The target is the probable chemoreceptor glutamine deamidase CheD, from bacteria.

Target sequence: MELKSHYLYPGALFVHPEPHLVTTVLGSCVAVCLWDPQQAMGGINHYLLPLWNGEGLPTPRYGSVAIPRLVERLIEFGARRERLQAKIFGGASMWKSNEGLLAVGERNISLALHLLEELRIPILGKDVGGMQGRKIVFNNGTGEVLLRRHRGQLQPAA

Starting minibinder sequence: NRAIRTTLRILDTLQRLIREARSPRDLEELLIAFQYAEVVLAILEFKEGGEPWIRVGKRGRPRVVN

The two are predicted to dock like this:
């Protein structure tokens, strides 16, 4: 009766044919939740940087790896790409800056929007950007996401 | 809260190192470290409380859950 729980750390990816409640906490990282309503199955990633630069291993810490791999893993379990629905979260700028040096959150958001459009996966919900950290719980069996934003943010200059 | 202050100090240090990074490889690893520290900060701050839970599972706007 009770759903299994999974805590998703940065750079990780989770796909399972059975329902789980998957918890993750987001700063400037982005989580992409994908769900196939017919299979009643979904998965989630938590990527930190938008693009893999070709050096080292192509791990899910890069959005350019994590998003296609999430789709591939879901298809391996019987999902179909044309049925997938997306919800995206995160990409905050929790740190005050007058420069684009730490605009990773915006770049992570842009990557998700670009790749999901290219894959023709509709985005049915999003809560991205701003200056608030987020905690989400994704039910990969129903596609529902519970979202909690943190009230606090770094103090702006007066 | 000492843990929050320590994490903020780590973020300040990482931000400085990111500005001084000399190679794309060093910059990437520092950005990753910064993002891990951001998650730690968010976790610590959520212990202090946050906004109400919102359900994002249907068409239309998210709704407050409770």
């Amino acid at each position: 009766m009770e759903l299994k729980s999974h805590y998703l750390y940065p750079g990780a990816l989770f796909v399972h044919p059975e329902p789980h409640l998957v918890t993750t906490v987001l700063g400037s990282c982005v989580a992409v939740c994908l769900w196939d309503p017919q299979q009643a199955m979904g998965g989630i990633n938590h990527y930190l940087l938008p693009l893999w630069n070709g050096e080292g291993l192509p791990t899910p810490r890069y959005g350019s790896v994590a998003i296609p791999r999430l789709v591939e893993r879901l298809i391996e379990f019987g999902a179909r790409r044309e049925r997938l629905q997306a919800k995206i979260f995160g990409g905050a700028s929790m740190w005050k800056s007058n420069e684009g040096l730490l605009a990773v959150g915006e770049r992570n958001i842009s990557l998700a929007l670009h790749l999901l459009e290219e894959l023709r996966i509709p985005i049915l919900g999003k809560d991205v950007g701003g200056m608030q950290g987020r905690k989400i719980v994704f039910n990969n069996g129903t596609g529902e996401v519970l979202l909690r934003r943190h009230r606090g943010q770094l103090q702006p200059a007066a | 809260n000492r843990a929050i202050r320590t994490t903020l100090r780590i973020l300040d240090t990482l931000q400085r190192l990111i500005r001084e990074a000399r190679s794309p490889r060093d910059l990437e690893e520092l950005l990753i470290a910064f993002q891990y520290a951001e998650v730690v900060l968010a976790i610590l701050e959520f212990k202090e409380g946050g906004e109400p839970w919102i359900r994002v599972g249907k068409r239309g706007r998210p709704r407050v859950v409770n």

All structures and binding effects described here are computed predictions, not measurements.

## Candidate 1: E38N

Problem: E38, in the binder's second helix, hydrogen-bonds to the side chain and backbone of target S28. What is your best estimate: does E38N strengthen, weaken or preserve binding?

Solution: It strengthens binding, by this prediction. N38 only brushes target G27, S28 and M94, while binder E28 gains a hydrogen bond to target N53. Burying a charge at position 38 may cost more than its hydrogen bonds repay. This candidate becomes the reference, the design to build on and compare against.

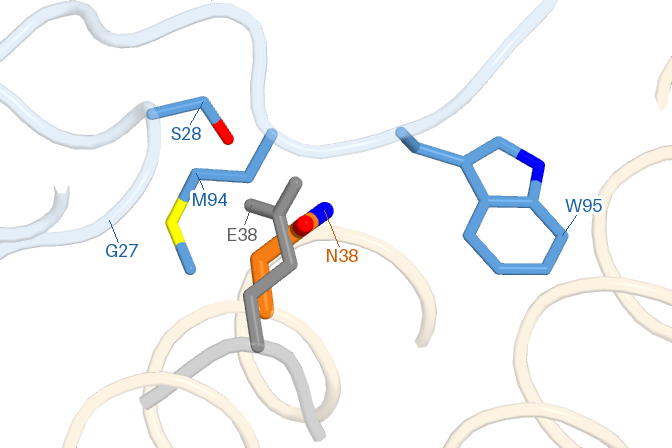
E38N, with the old side chain in gray, the new one in orange, and target G27, S28, M94 and W95 in blue. These views use one predicted model apiece and draw its polar contacts as dashes; only those that persist from model to model count as bonds in the text.

## Candidate 2: K58F

Problem: K58, in a binder loop, rests against target W35. Would you rate K58F as positive, negative or null for affinity?

Solution: Null, the prediction says. F58 leaves target W35 and only grazes target K87 and E144, which suggests that the lysine's packing is worth little. The reference keeps K58.

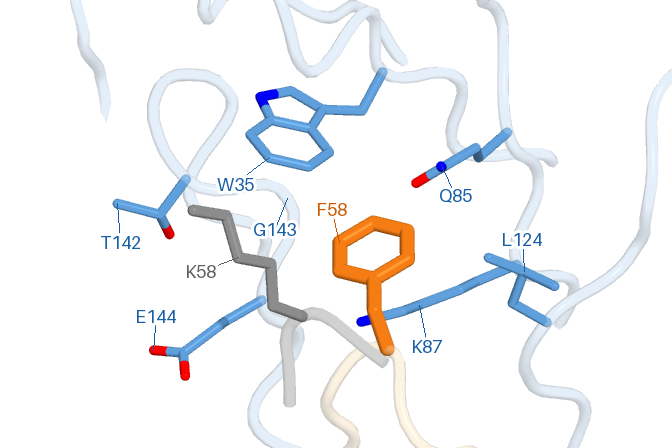
K58F, shown with target W35, K87 and E144.

## Candidate 3: Q35Y

Problem: Q35, in the binder's second helix, hydrogen-bonds to target S28 and the backbone of target L48, and lies against target L48 and V104. Is the Q35Y variant predicted to bind less well than the reference?

Solution: Yes, far less well. Y35 meets target L49 and V104, but the glutamine's hydrogen bonds vanish, as does packing by binder D12, L31 and L41. The ring probably cannot satisfy this polar site and disturbs its neighbours. Q35 stays.

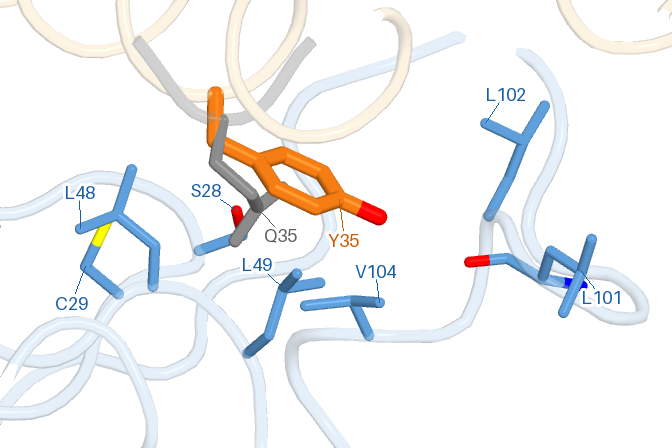
Q35Y among target S28, L48, L49 and V104.

## Candidate 4: I32T

Problem: I32, in the binder's second helix, nestles against target L48, L49 and R61. Could you say whether I32T is favourable for binding?

Solution: It is predicted to be neutral. The smaller, more polar threonine hardly reaches those residues, so close packing here seems dispensable. The reference is unchanged.

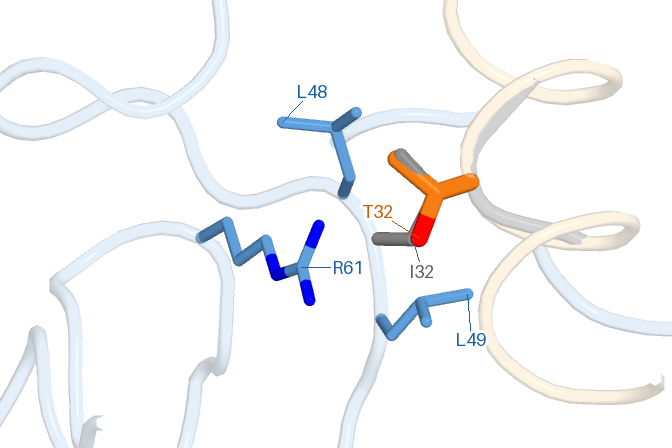
I32T beside target L48, L49 and R61.

## Candidate 5: G57D

Problem: G57, in the binder's first strand, hydrogen-bonds through its backbone to target K87. Does G57D leave affinity intact?

Solution: Predicted affinity actually increases. D57 keeps that backbone bond, while binder V56 loses its own to the same lysine, so the contacts do not explain the gain. Aspartate may restrain a flexible backbone or offer a welcome negative charge near target K87. G57D joins E38N in the reference.

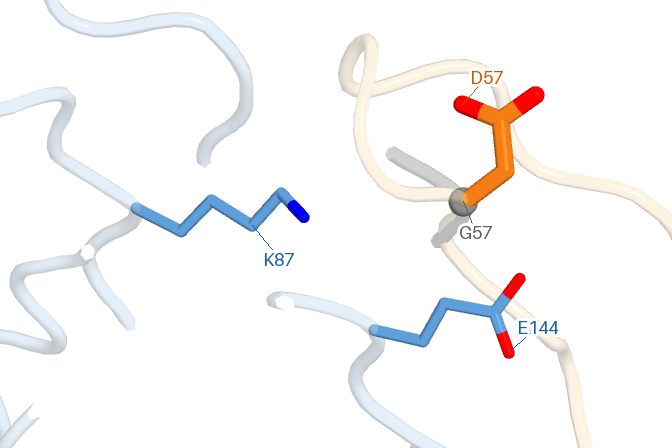
G57D with target K87 and E144.

## Candidate 6: R59I

Problem: R59, in a binder loop, makes only glancing contact with target L124. Would you expect R59I to strengthen, weaken or preserve binding?

Solution: It preserves binding, as modelled. I59 is just as peripheral, and the loss of a distant salt bridge between binder R25 and target E55 carries no evident cost. R59 is retained.

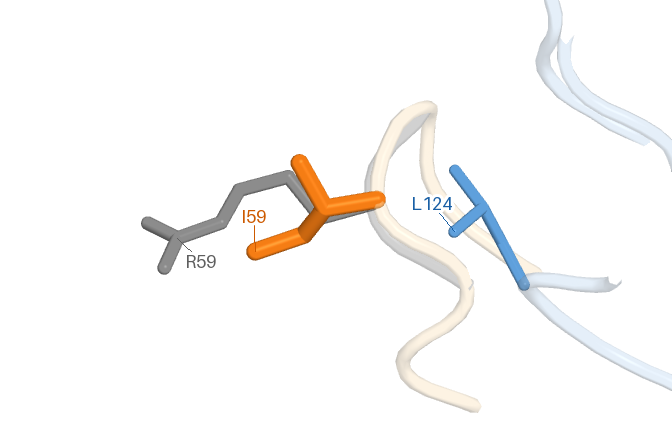
R59I near target L124.

## Candidate 7: E45R

Problem: E45, late in the binder's second helix, leans on target H150 and hydrogen-bonds to it through the binder backbone. Is E45R positive, negative or null for affinity?

Solution: Positive, according to the prediction. R45 still lies against target H150, while binder G49 trades a hydrogen bond to that histidine for one between its backbone and that of target R151. The gain may come from this adjusted loop, although the charge reversal itself could contribute. The reference now carries E38N/E45R/G57D.

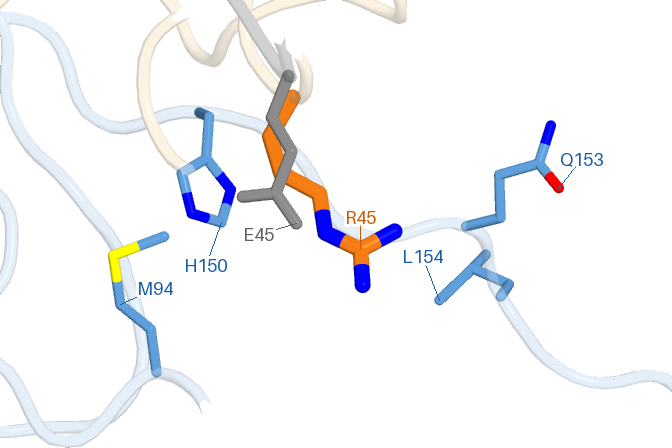
E45R with target M94, H150, Q153 and L154.

## Candidate 8: G50E

Problem: G50, in the loop after the binder's second helix, skims the target from R148 to R151. Should we expect the G50E variant to bind less well than the reference?

Solution: No, it is predicted to bind about as well. E50 forms salt bridges with target K135 and R148, but shedding water and losing glycine's flexibility may cancel their benefit. The substitution is not carried forward.

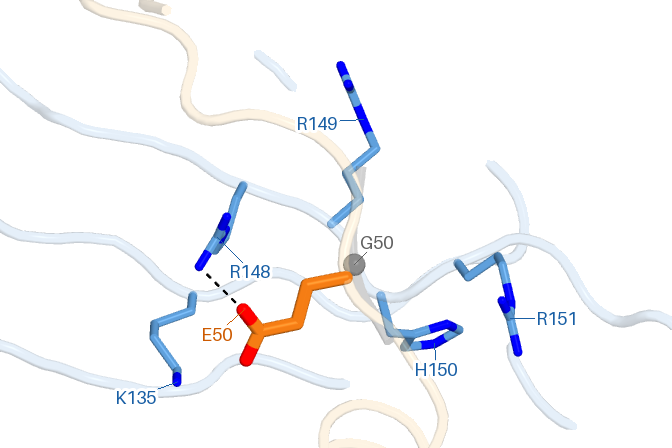
G50E alongside target K135 and R148 through R151.

## Candidate 9: E28V

Problem: E28, early in the binder's second helix, hydrogen-bonds to target N53 and Y62 and sits against that tyrosine. May I ask whether E28V is a favourable change?

Solution: It is neither favourable nor harmful to predicted binding. V28 loses the hydrogen bonds and has little contact with target L49, N53 or Y62. Perhaps water replaces those bonds cheaply. The reference keeps E28.

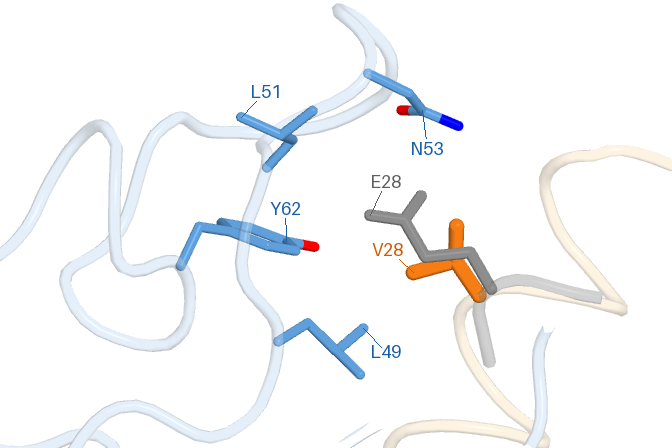
E28V with target L49, L51, N53 and Y62.

## Candidate 10: D12F

Problem: D12, in the binder's first helix, touches target W95 and forms a salt bridge with target K96. Does affinity survive D12F?

Solution: Yes, computed affinity is intact. F12 keeps contact with target W95 without the salt bridge, so neither the charge pair nor an added ring appears decisive. D12 remains.

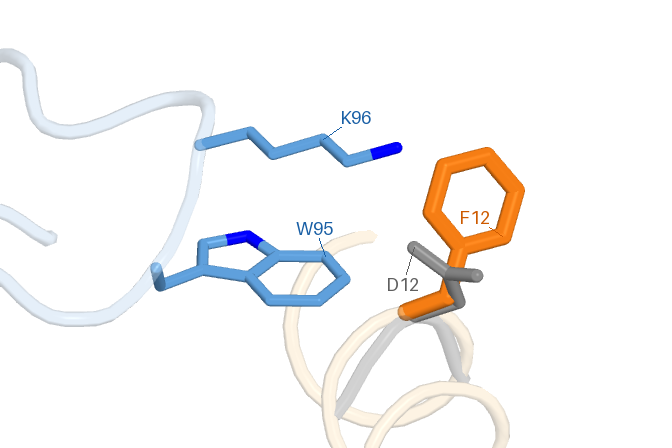
D12F beside target W95 and K96.

## Candidate 11: R59I

Problem: With E45R now in the reference, the binder's loop residue R59 still only grazes target L124. Does R59I strengthen, weaken or preserve binding in this setting?

Solution: It preserves predicted binding again. Isoleucine makes the same faint contact, consistent with a position at the rim of the interface. The reference stands.

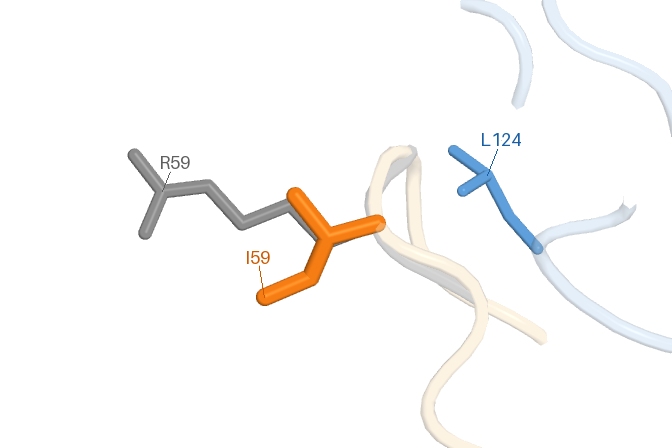
R59I, shown with target L124.

## Candidate 12: R55K

Problem: R55, in the binder's first strand, forms a salt bridge with target E144 and lies along target L146. How would you rate R55K for affinity: positive, negative or null?

Solution: Null is the computed answer. K55 keeps both interactions and also packs against target E144, so either long, positive side chain seems to serve. R55 is kept.

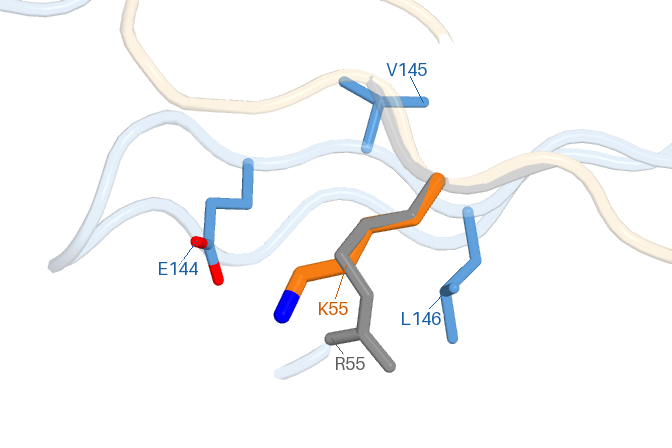
R55K with target E144, V145 and L146.

## Candidate 13: D57W

Problem: D57, in the same binder strand, holds target K87 by a backbone hydrogen bond. Is the D57W variant expected to bind less well than the reference?

Solution: Yes, less well. W57 loses that bond and scarcely meets target K87 or L124, while binder V56 regains its backbone bond to the lysine. Both glycine and tryptophan fare worse than aspartate, which suggests that a small, negative side chain suits this spot. D57 stays.

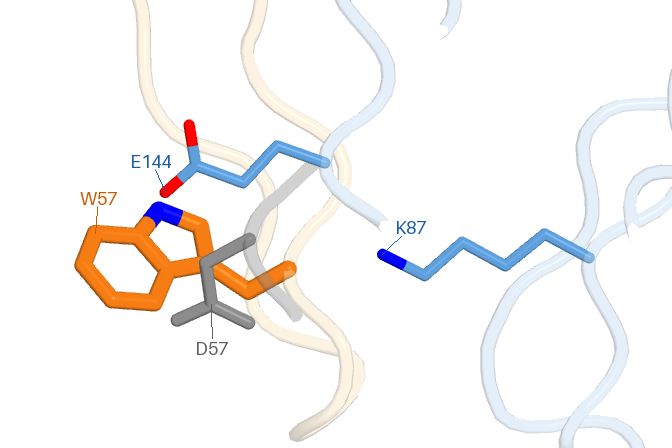
D57W near target K87 and E144.

## Candidate 14: I32V

Problem: Return to I32 in the binder's second helix, set against target L48, L49 and R61. Could you tell me whether I32V favours binding?

Solution: The predicted effect is neutral. V32 still meets target L49 and R61 but no longer packs against L48. As with threonine, a smaller side chain seems tolerated. The reference retains I32.

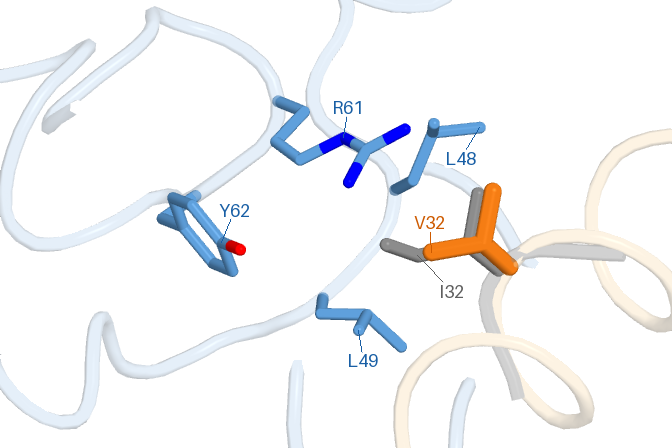
I32V among target L48, L49, R61 and Y62.

## Candidate 15: K58R

Problem: The binder's loop residue K58 lies against target W35. Does K58R leave affinity intact?

Solution: Yes, modelled affinity holds. R58 keeps that contact, presumably because arginine has a similar reach, and binder Q15 regains a hydrogen bond to target W95 without clear benefit. K58 remains in place.

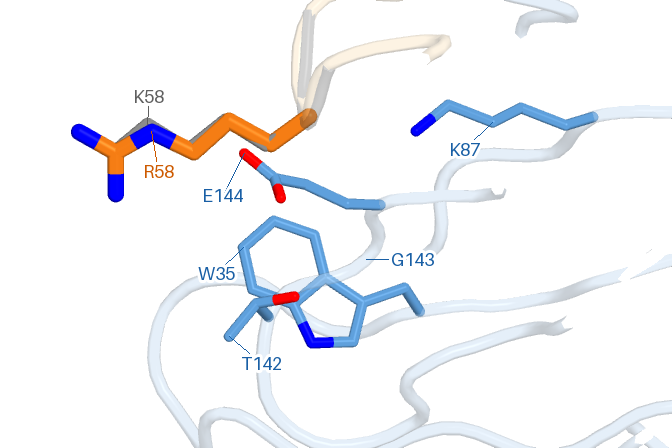
K58R with target W35, K87 and E144.

## Candidate 16: D12N

Problem: In the binder's first helix, D12 contacts target W95 and pairs with target K96. By your estimate, does D12N strengthen, weaken or preserve binding?

Solution: It preserves binding, by this prediction. N12 gives up the salt bridge and only brushes target W95. Together with D12F, this suggests that position 12 contributes little. The reference does not change.

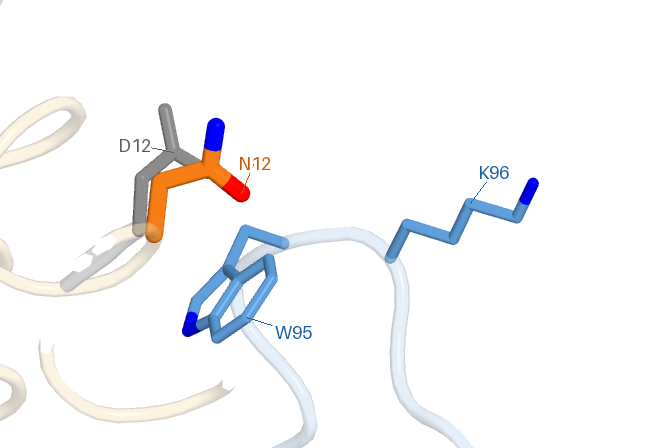
D12N next to target W95 and K96.

## Candidate 17: E28Q

Problem: E28, in the binder's second helix, hydrogen-bonds to target N53 and Y62 and rests on the latter. Would you call E28Q positive, negative or null for affinity?

Solution: Null, as predicted here. Q28 keeps these contacts and adds a hydrogen bond to the backbone of target N53. Since valine does about as well, hydrogen bonding here probably matters little. E28 is retained.

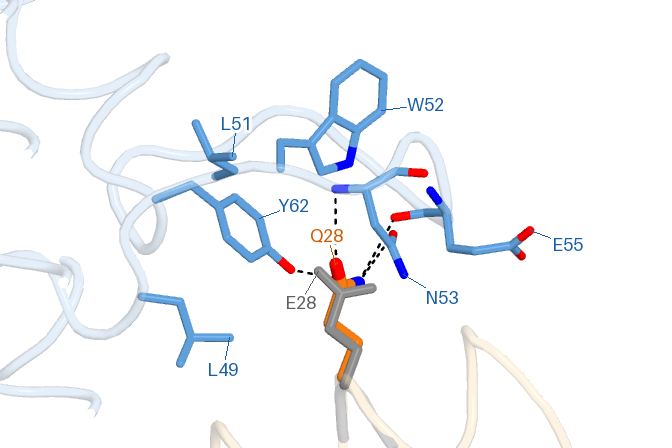
E28Q with target W52, N53, E55 and Y62.

## Candidate 18: A42L

Problem: A42, in the binder's second helix, sits against target M94. Is the A42L variant predicted to bind less well than the reference?

Solution: Yes, less well. L42 reaches target V25, G133 and L154 as well as M94. However, binder N38 loses the hydrogen bond to target S28 that it makes in the current reference, and binder D12 loses its contacts with target W95 and K96. The extra bulk probably shifts how the helix sits. A42 stays.

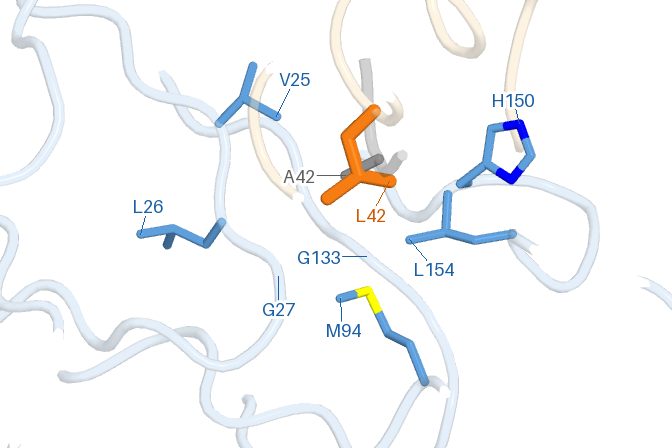
A42L among target V25, M94, G133 and L154.

## What this target wants

The best design overall is candidate 7, which carries E38N/E45R/G57D and is predicted to bind far better than the start, with a confidently modelled interface.

Final sequence: NRAIRTTLRILDTLQRLIREARSPRDLEELLIAFQYANVVLAILRFKEGGEPWIRVDKRGRPRVVN

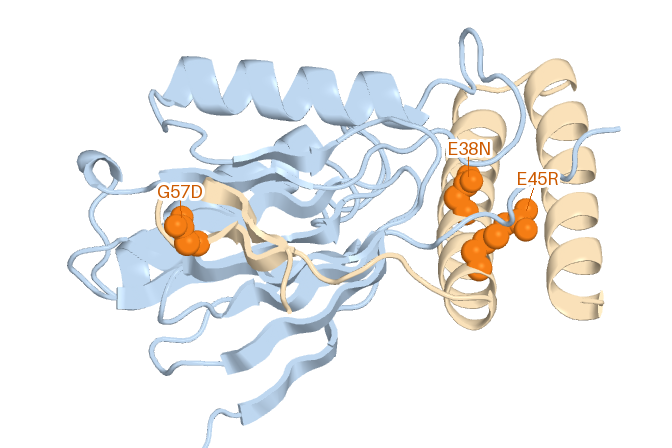
The whole final complex, with the target in pale blue, the binder in pale orange and the E38N/E45R/G57D side chains as orange spheres.

The predictions favour a second helix that fits closely around target S28 and M94. That means glutamine at binder position 35 for hydrogen bonding, neutral asparagine over glutamate at 38, and small alanine at 42. They also favour arginine over glutamate at 45, beside target H150, and aspartate at 57, near target K87.

Other parts of the modelled interface go untested. Binder L8, L11, Q15 and F34 gather around target W95, binder F46 and W53 lay aromatic rings against target K135, R148 and their neighbours, and binder I54 and V56 pair backbones with target L147 and V145.

Binder positions 12, 28, 32, 50, 55, 58 and 59 tolerate the substitutions tried, and even added salt bridges or hydrogen bonds there bring no clear predicted gain. What the predictions disfavour is bulky replacements at the sensitive sites: leucine at 42, tryptophan at 57 and, above all, tyrosine at 35.